# Mutating a minibinder against a reductase C-terminal domain

A lone tyrosine lies on a strand of the target, a reductase C-terminal domain-containing protein from Streptomyces sporangiiformans. The binder is a helical minibinder of 82 residues, and each trial mutates the current lead, the best design so far. Nothing here rests on measurement: every structure and every effect on binding is predicted.

Target sequence: MAGLPQAGDTAVVRGDPSSHSFTVVYLRDGVITGLHAVNRPRDFAAGRQLVAARAAMARGEAVSEDVPLSESMKQHQSTVERRA

Starting binder: MSDAELDRAGRAAFDRGQDKLAELGRLDGRDSPAYRQLSDDHEAIRMLRRNARTSENKRLVLAAARSREDFLDRHIRRVRAQ

In silico complex, binder last:
Amino acid sequence: MAGLPQAGDTAVVRGDPSSHSFTVVYLRDGVITGLHAVNRPRDFAAGRQLVAARAAMARGEAVSEDVPLSESMKQHQSTVERRA
Amino acid sequence: MSDAELDRAGRAAFDRGQDKLAELGRLDGRDSPAYRQLSDDHEAIRMLRRNARTSENKRLVLAAARSREDFLDRHIRRVRAQ
Repeated sequence: MAGLPQAGDTAVVRGDPSSHSFTVVYLRDGVITGLHAVNRPRDFAAGRQLVAARAAMARGEAVSEDVPLSESMKQHQSTVERRA
Repeated sequence: MSDAELDRAGRAAFDRGQDKLAELGRLDGRDSPAYRQLSDDHEAIRMLRRNARTSENKRLVLAAARSREDFLDRHIRRVRAQ
């Protein structure tokens, strides 16, 4: 588990929570606050970095299986570099 | 299901998972890799329960708790068959 989600944070799931492979993403005010990956090491690796960066993340982005979290991490990094 | 029914079912599944995790600890020892991983998953479900405010999130809690309980059952059966 990565991050320190708090009471009231929105929890959403990537994958099927009734399966052995899913990831829970925690959001607060459009920012990722935590992540719990079950049998999803790539989600954990990318999500850990997004949590540490306090990356902006929409709910739709958080639940999307079409866009891996590694791609979300790359997009976040590009946005930060352009703003710098 | 109503929010109250979801809360009750989710808590029941979580509590059953806690008992099974304790049983695994007795069978494998608390330092085993399986115990440590499943204990971490159980703690993450506790956090998920703390954050579940909507019916959708309460359904997520129930599904995750049932999934981990089922995995614990399967793993305990494997350990006992050794």

## Trial 1: L48S

Q: The starting binder has no reliable docked position, so its L48, on helix 2, has no known partners. Can I order L48S without worrying about losing binding?

A: No, predicted binding drops. The mutant cannot be placed reliably either, so contacts offer no explanation.

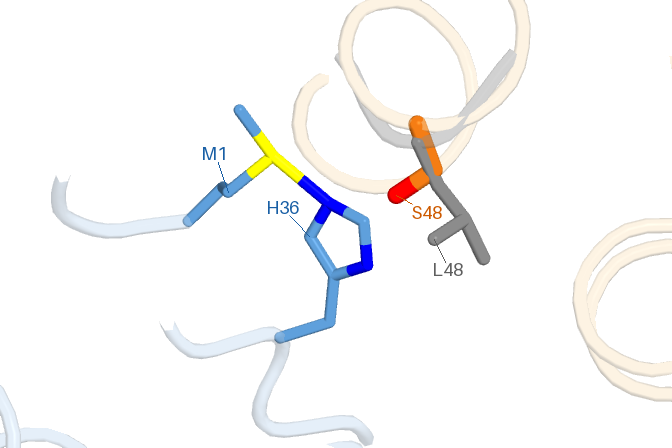
L48S near target M1 and H36, with the old binder overlaid on the new pose; the old side chain is gray, the new one orange and target residues blue. In every panel, a dashed line is a polar contact in that particular model; the text goes by what most predictions agree on, which may be fewer bonds.

## Trial 2: M47L

Q: Binder M47, also on helix 2, has no assignable contacts. Does M47L make the binder stickier?

A: No, it is predicted to be about equally sticky. Exchanging one hydrophobic side chain for another leaves the docking uncertain, and the mutation is not kept.

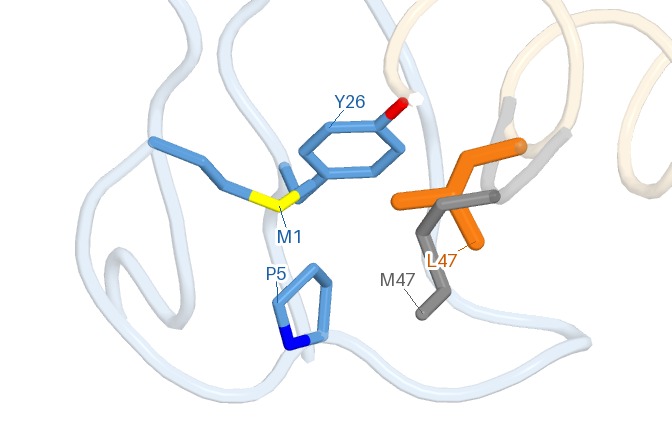
M47L with target M1, P5 and Y26.

## Trial 3: S67L

Q: Binder S67 is on helix 3, its partners unknown. If S67L is made, is the result a stronger or weaker binder?

A: Weaker, by prediction. The larger, greasier side chain brings no settled pose from which to read a cause.

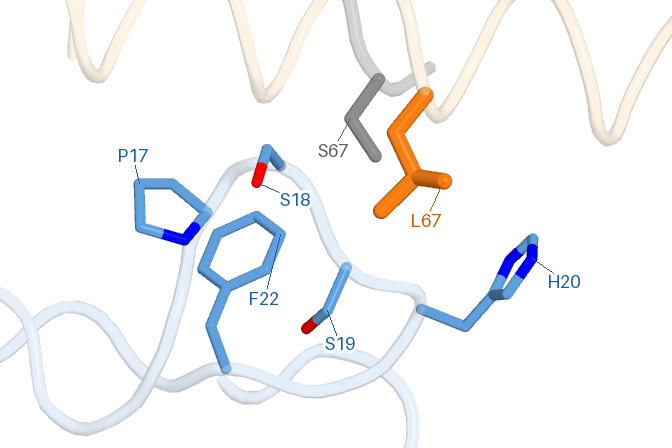
S67L with target P17, S18, S19, H20 and F22.

## Trial 4: L60V

Q: Say we engineer L60V into helix 3, shortening a leucine with no established contacts. Gain, loss, or no real change in binding?

A: No real change is predicted. Placement stays ambiguous, and leucine is retained.

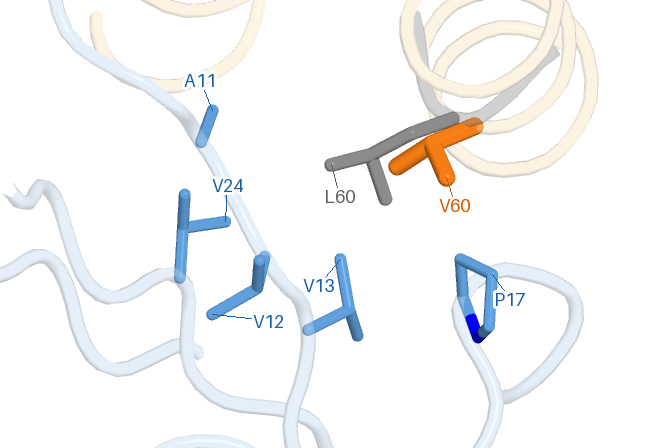
L60V with target A11, V12, V13, P17 and V24.

## Trial 5: A64K

Q: Binder A64, on helix 3, has no defined partners. What is the impact of A64K on binding strength?

A: Computed binding strength decreases. Lysine adds length and positive charge, but without a trustworthy pose neither can be blamed.

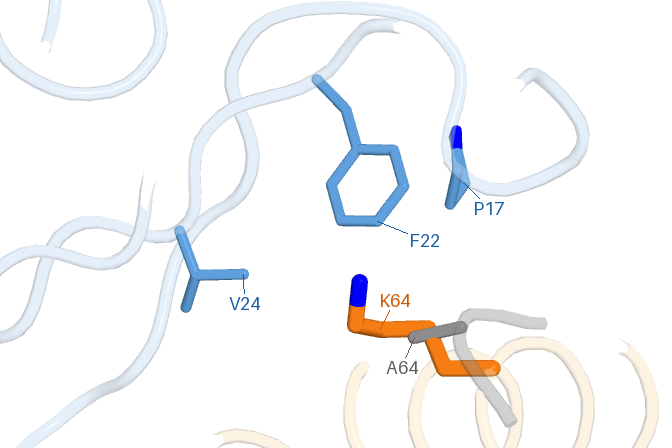
A64K with target P17, F22 and V24.

## Trial 6: R74Y

Q: Binder R74 lies farther along helix 3, its contacts also unresolved. Can I order R74Y without risking binding?

A: No, binding is expected to fall. The docking remains too uncertain to say why, and the starting design is still the current lead.

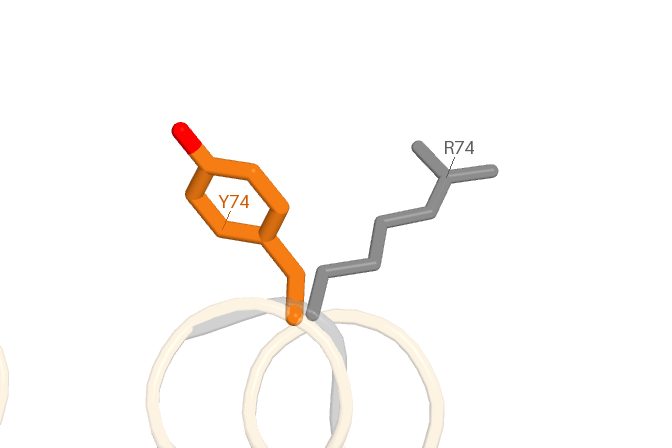
R74Y, with the old binder overlaid on the new pose and no target residue near enough to draw.

## Trial 7: L60F

Q: Binder L60 still has no established partners. Does L60F make the binder stickier to the target?

A: Yes, far stickier in the prediction, and this becomes the current lead. A credible pose appears, with F60 resting against target V13 and P17. The ring plausibly helps seat helix 3 on this nonpolar patch between strand and loop.

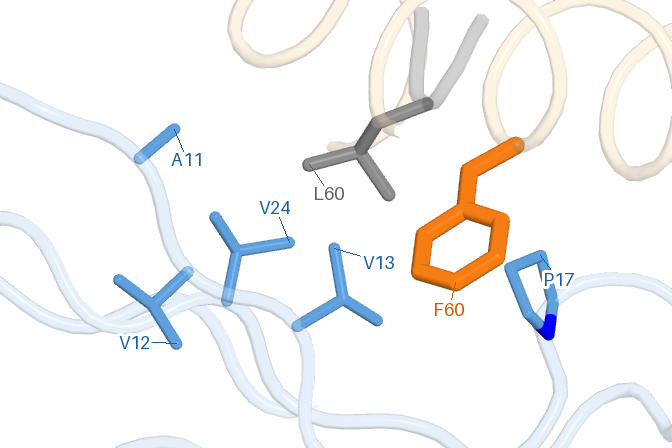
L60F with target A11, V12, V13, P17 and V24.

## Trial 8: L48F

Q: Binder L48 now nestles against target V13 and V24, and its backbone hydrogen-bonds to target Y26. With L48F, would you call the binder stronger or weaker?

A: Weaker, as modelled, so leucine stays. F48 keeps those contacts and reaches target A11. Elsewhere, binder M47 replaces E43 against target H36, and helix 3 gains contacts with target P17 and S18. The bulkier ring may shift the binder into a poorer fit despite these additions.

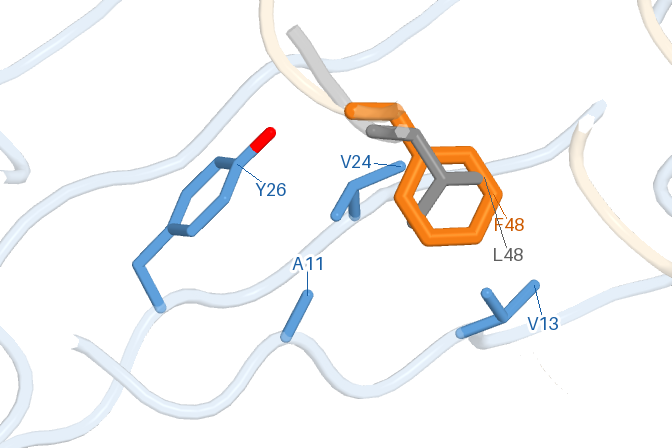
L48F with target A11, V13, V24 and Y26.

## Trial 9: M47G and N51R

Q: On helix 2, binder M47 touches target M1. Binder N51 hydrogen-bonds to the target backbone at Q6, A7 and D9 and leans on A7 and Y26. Say we introduce M47G and N51R together: gain, loss, or no real change?

A: A predicted gain, and both mutations enter the current lead. G47 only grazes target Y26, while R51 keeps the bond to Q6 and lies against target A11 and Y26. Binder D40 gains hydrogen bonds to target H36, although binder E43, L48 and R53 lose contacts. Arginine's long stem may cover the strands better, but this trial cannot separate the two mutations.

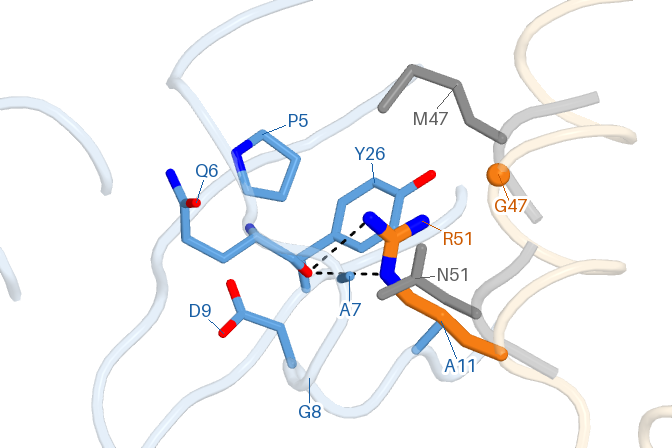
N51R and M47G with target P5, Q6, A7, G8, D9, A11 and Y26.

## Trial 10: F71W

Q: Binder F71, on helix 3, just brushes target H20. How does F71W affect binding strength?

A: Predicted strength decreases sharply. W71 makes fuller contact with H20, and binder R68 gains a hydrogen bond to the backbone of target S19. These gains do not explain the drop; perhaps the larger ring is hard to accommodate beside this loop.

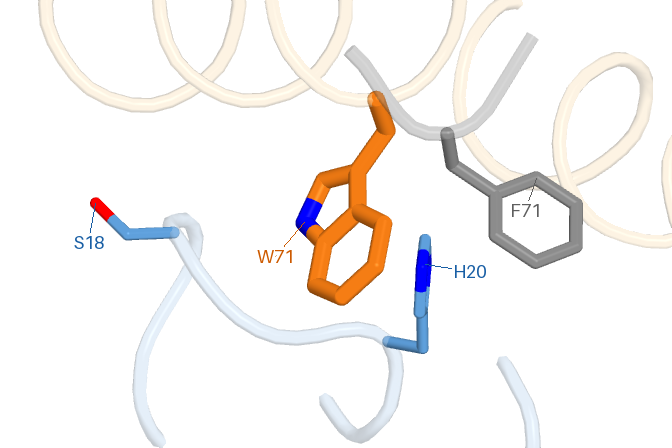
F71W with target S18 and H20.

## Trial 11: D41V and S67G

Q: Binder D41, on helix 2, rests against target V38, and binder S67 hydrogen-bonds to target H20. Can I order D41V with S67G and expect to keep binding?

A: No, predicted binding drops steeply. V41 meets target H20 and F22, while G67 loses the hydrogen bond and scarcely reaches target S18 and H20. New contacts elsewhere, including a salt bridge from binder E56 to target R59, do not compensate. Losing the serine hydroxyl may matter, and both new residues are relatively poor helix formers, but neither mutation is tested alone.

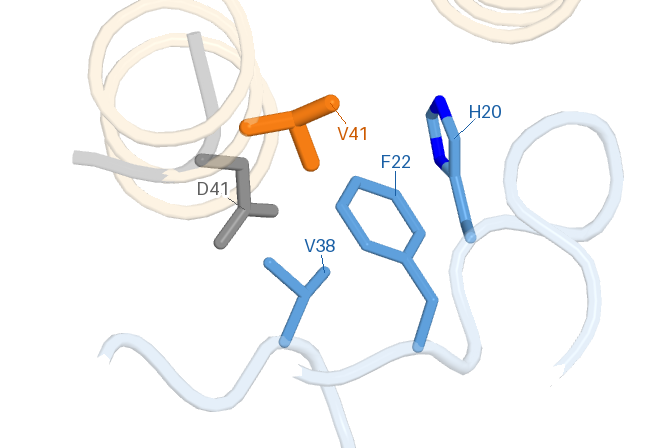
D41V with target H20, F22 and V38.

## Trial 12: F60A

Q: In the current lead, binder F60 contacts target V13, P17 and F22. Does F60A make the binder stickier?

A: Yes, it is predicted to be stickier, and F60A is carried forward. A60 touches only P17, but binder R53, in a loop, now hydrogen-bonds to the target backbone at A7 and D9, and binder A63 meets target S18. Removing the ring may let these neighbors settle in. Size alone cannot explain position 60, since phenylalanine far outperforms leucine in the starting design; the surrounding sequence may matter.

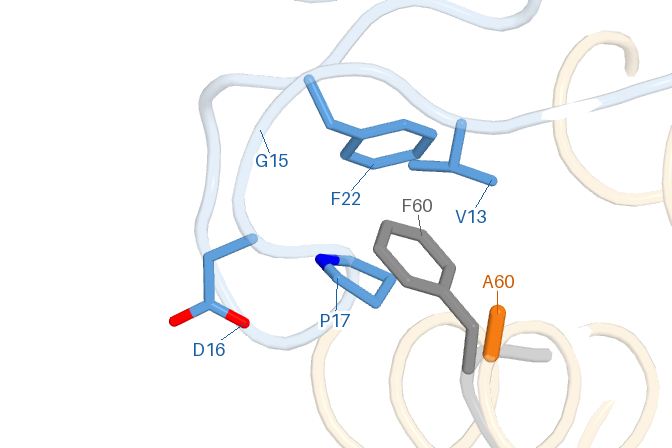
F60A with target V13, G15, D16, P17 and F22.

## Trial 13: D41M and A44S

Q: On helix 2, binder D41 touches target V38 and binder A44 touches target H36. If D41M and A44S are made, is the binder stronger or weaker?

A: Far weaker, by prediction, and it no longer docks reliably. Removing the charge at 41 or putting a hydroxyl into the contact at 44 could unsettle the helix, but their shares are unknown.

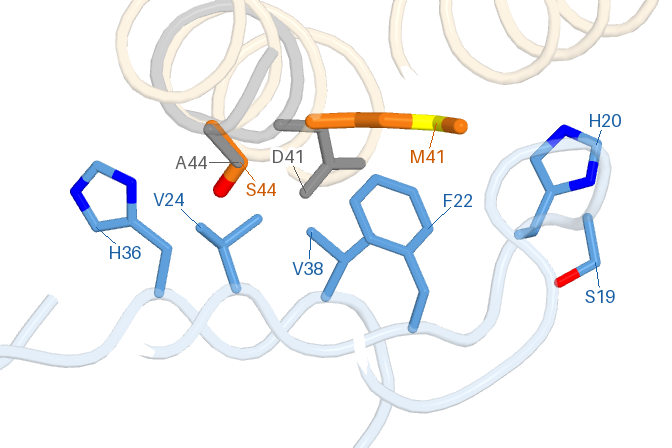
A44S and D41M with target S19, H20, F22, V24, H36 and V38.

## Trial 14: A44I and F71Y

Q: Binder A44 and F71 lie against target H36 and H20, respectively. Say we engineer in A44I and F71Y. Gain, loss, or no real change?

A: A large computed loss, with no dependable pose left. Branched isoleucine may crowd the strand where alanine fits, though the added hydroxyl at 71 could also contribute.

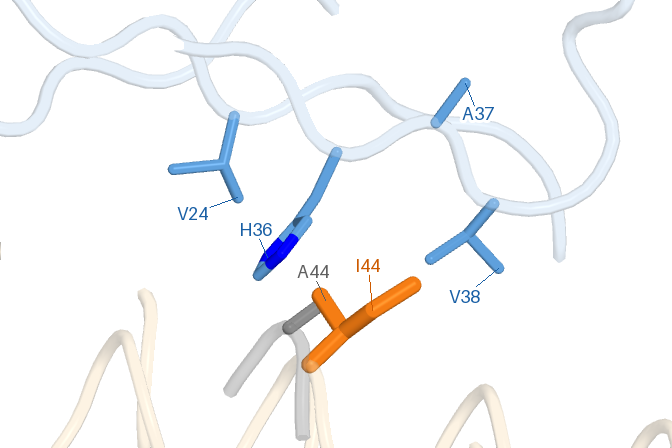
A44I with target V24, H36, A37 and V38.

## Trial 15: L48F and F71W

Q: Binder L48 covers target A11, V13 and V24, while binder F71 contacts target H20. What do L48F and F71W together do to binding strength?

A: Modelled strength decreases. F48 keeps V13 and V24, loses A11 and makes a backbone hydrogen bond to target H36, while W71 stays on H20. Binder D40 loses its bonds to target H36, and binder R51 its bond to target Q6. Each mutation also fares poorly alone in earlier leads, suggesting that extra bulk suits neither position.

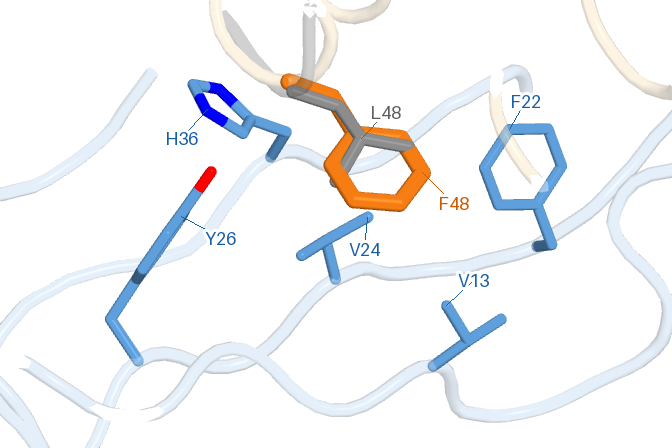
L48F with target V13, F22, V24, Y26 and H36, the old binder overlaid on the new pose.

## Trial 16: A63L

Q: Binder A63, on helix 3, sits against target S18. Can I order A63L without fear of losing binding?

A: No, binding is predicted to drop. L63 still contacts only S18, and the hydrogen bonds between binder D40 and target H36 disappear. Leucine probably gains little from a polar serine and may nudge the binder out of position.

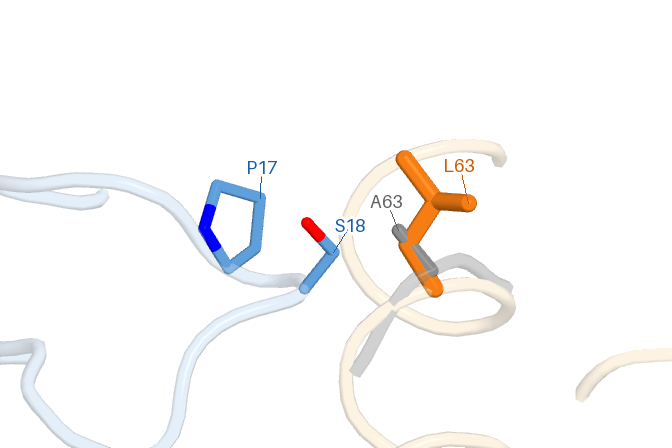
A63L with target P17 and S18.

## Trial 17: R51N

Q: Binder R51 hydrogen-bonds to the backbone of target Q6 and lies across target A11 and Y26. Does R51N, restoring the original residue, make the binder stickier?

A: No, it is predicted to be far less sticky. N51 bonds to the target backbone at Q6, A7 and D9 and still touches Y26, but misses A11, and binder A63 leaves target S18. This isolates arginine's value in a design carrying G47 and A60: its reach and packing seem to outweigh asparagine's extra hydrogen bonds.

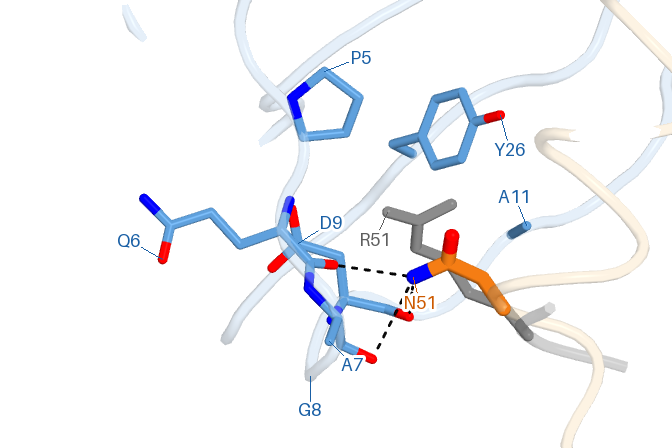
R51N with target P5, Q6, A7, G8, D9, A11 and Y26.

## Trial 18: A60M

Q: Binder A60 touches target P17. If A60M is made, would you call the result a stronger or weaker binder?

A: Weaker, as computed, so alanine stays. M60 adds target V13, and helix 2 gains contacts with target F22 and D9. However, binder D40 loses its bonds to target H36, and binder L48 leaves target A11. As with phenylalanine compared with alanine, more local contact seems to cost useful interactions elsewhere.

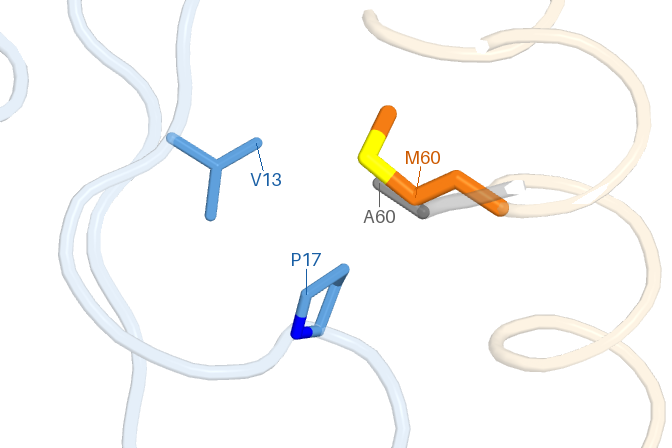
A60M with target V13 and P17.

## The design with M47G, N51R and L60A

The best design comes from trial 12. It has a confidently modelled interface and is predicted to bind far better than the start.

Final binder: MSDAELDRAGRAAFDRGQDKLAELGRLDGRDSPAYRQLSDDHEAIRGLRRRARTSENKRAVLAAARSREDFLDRHIRRVRAQ

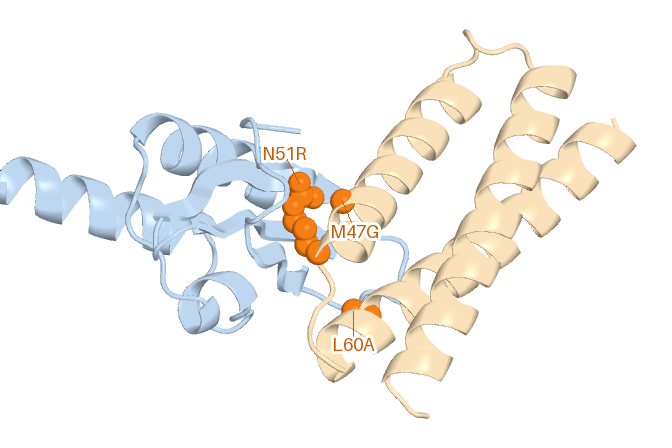
The whole final complex, with the target pale blue, the binder pale orange and side chains that differ from the start as orange spheres.

## What this target wants from a binder

On binder helix 2, the predictions favor leucine at 48 over target A11, V13 and V24, and a long arginine at 51 spanning target A11, Y26 and the Q6 backbone. Binder D40 hydrogen-bonds to target H36, a link missing in several poorer variants. Binder A44 also meets H36, and binder D41 meets target V38; both look worth keeping, though they are only mutated in pairs. Binder R53 and N57 add hydrogen bonds to the target backbone.

On helix 3, the predictions favor small side chains facing the target loop from P17 to H20: alanine at 60 and 63 and, on weaker evidence, alanine at 64 and serine at 67. Binder R68 hydrogen-bonds to target H20, and F71 rests against it.

The predictions discourage extra bulk, particularly phenylalanine at binder position 48, leucine at 63 and tryptophan at 71. They favor side chains that let both helices fit at once, even where a larger residue would touch more of the target.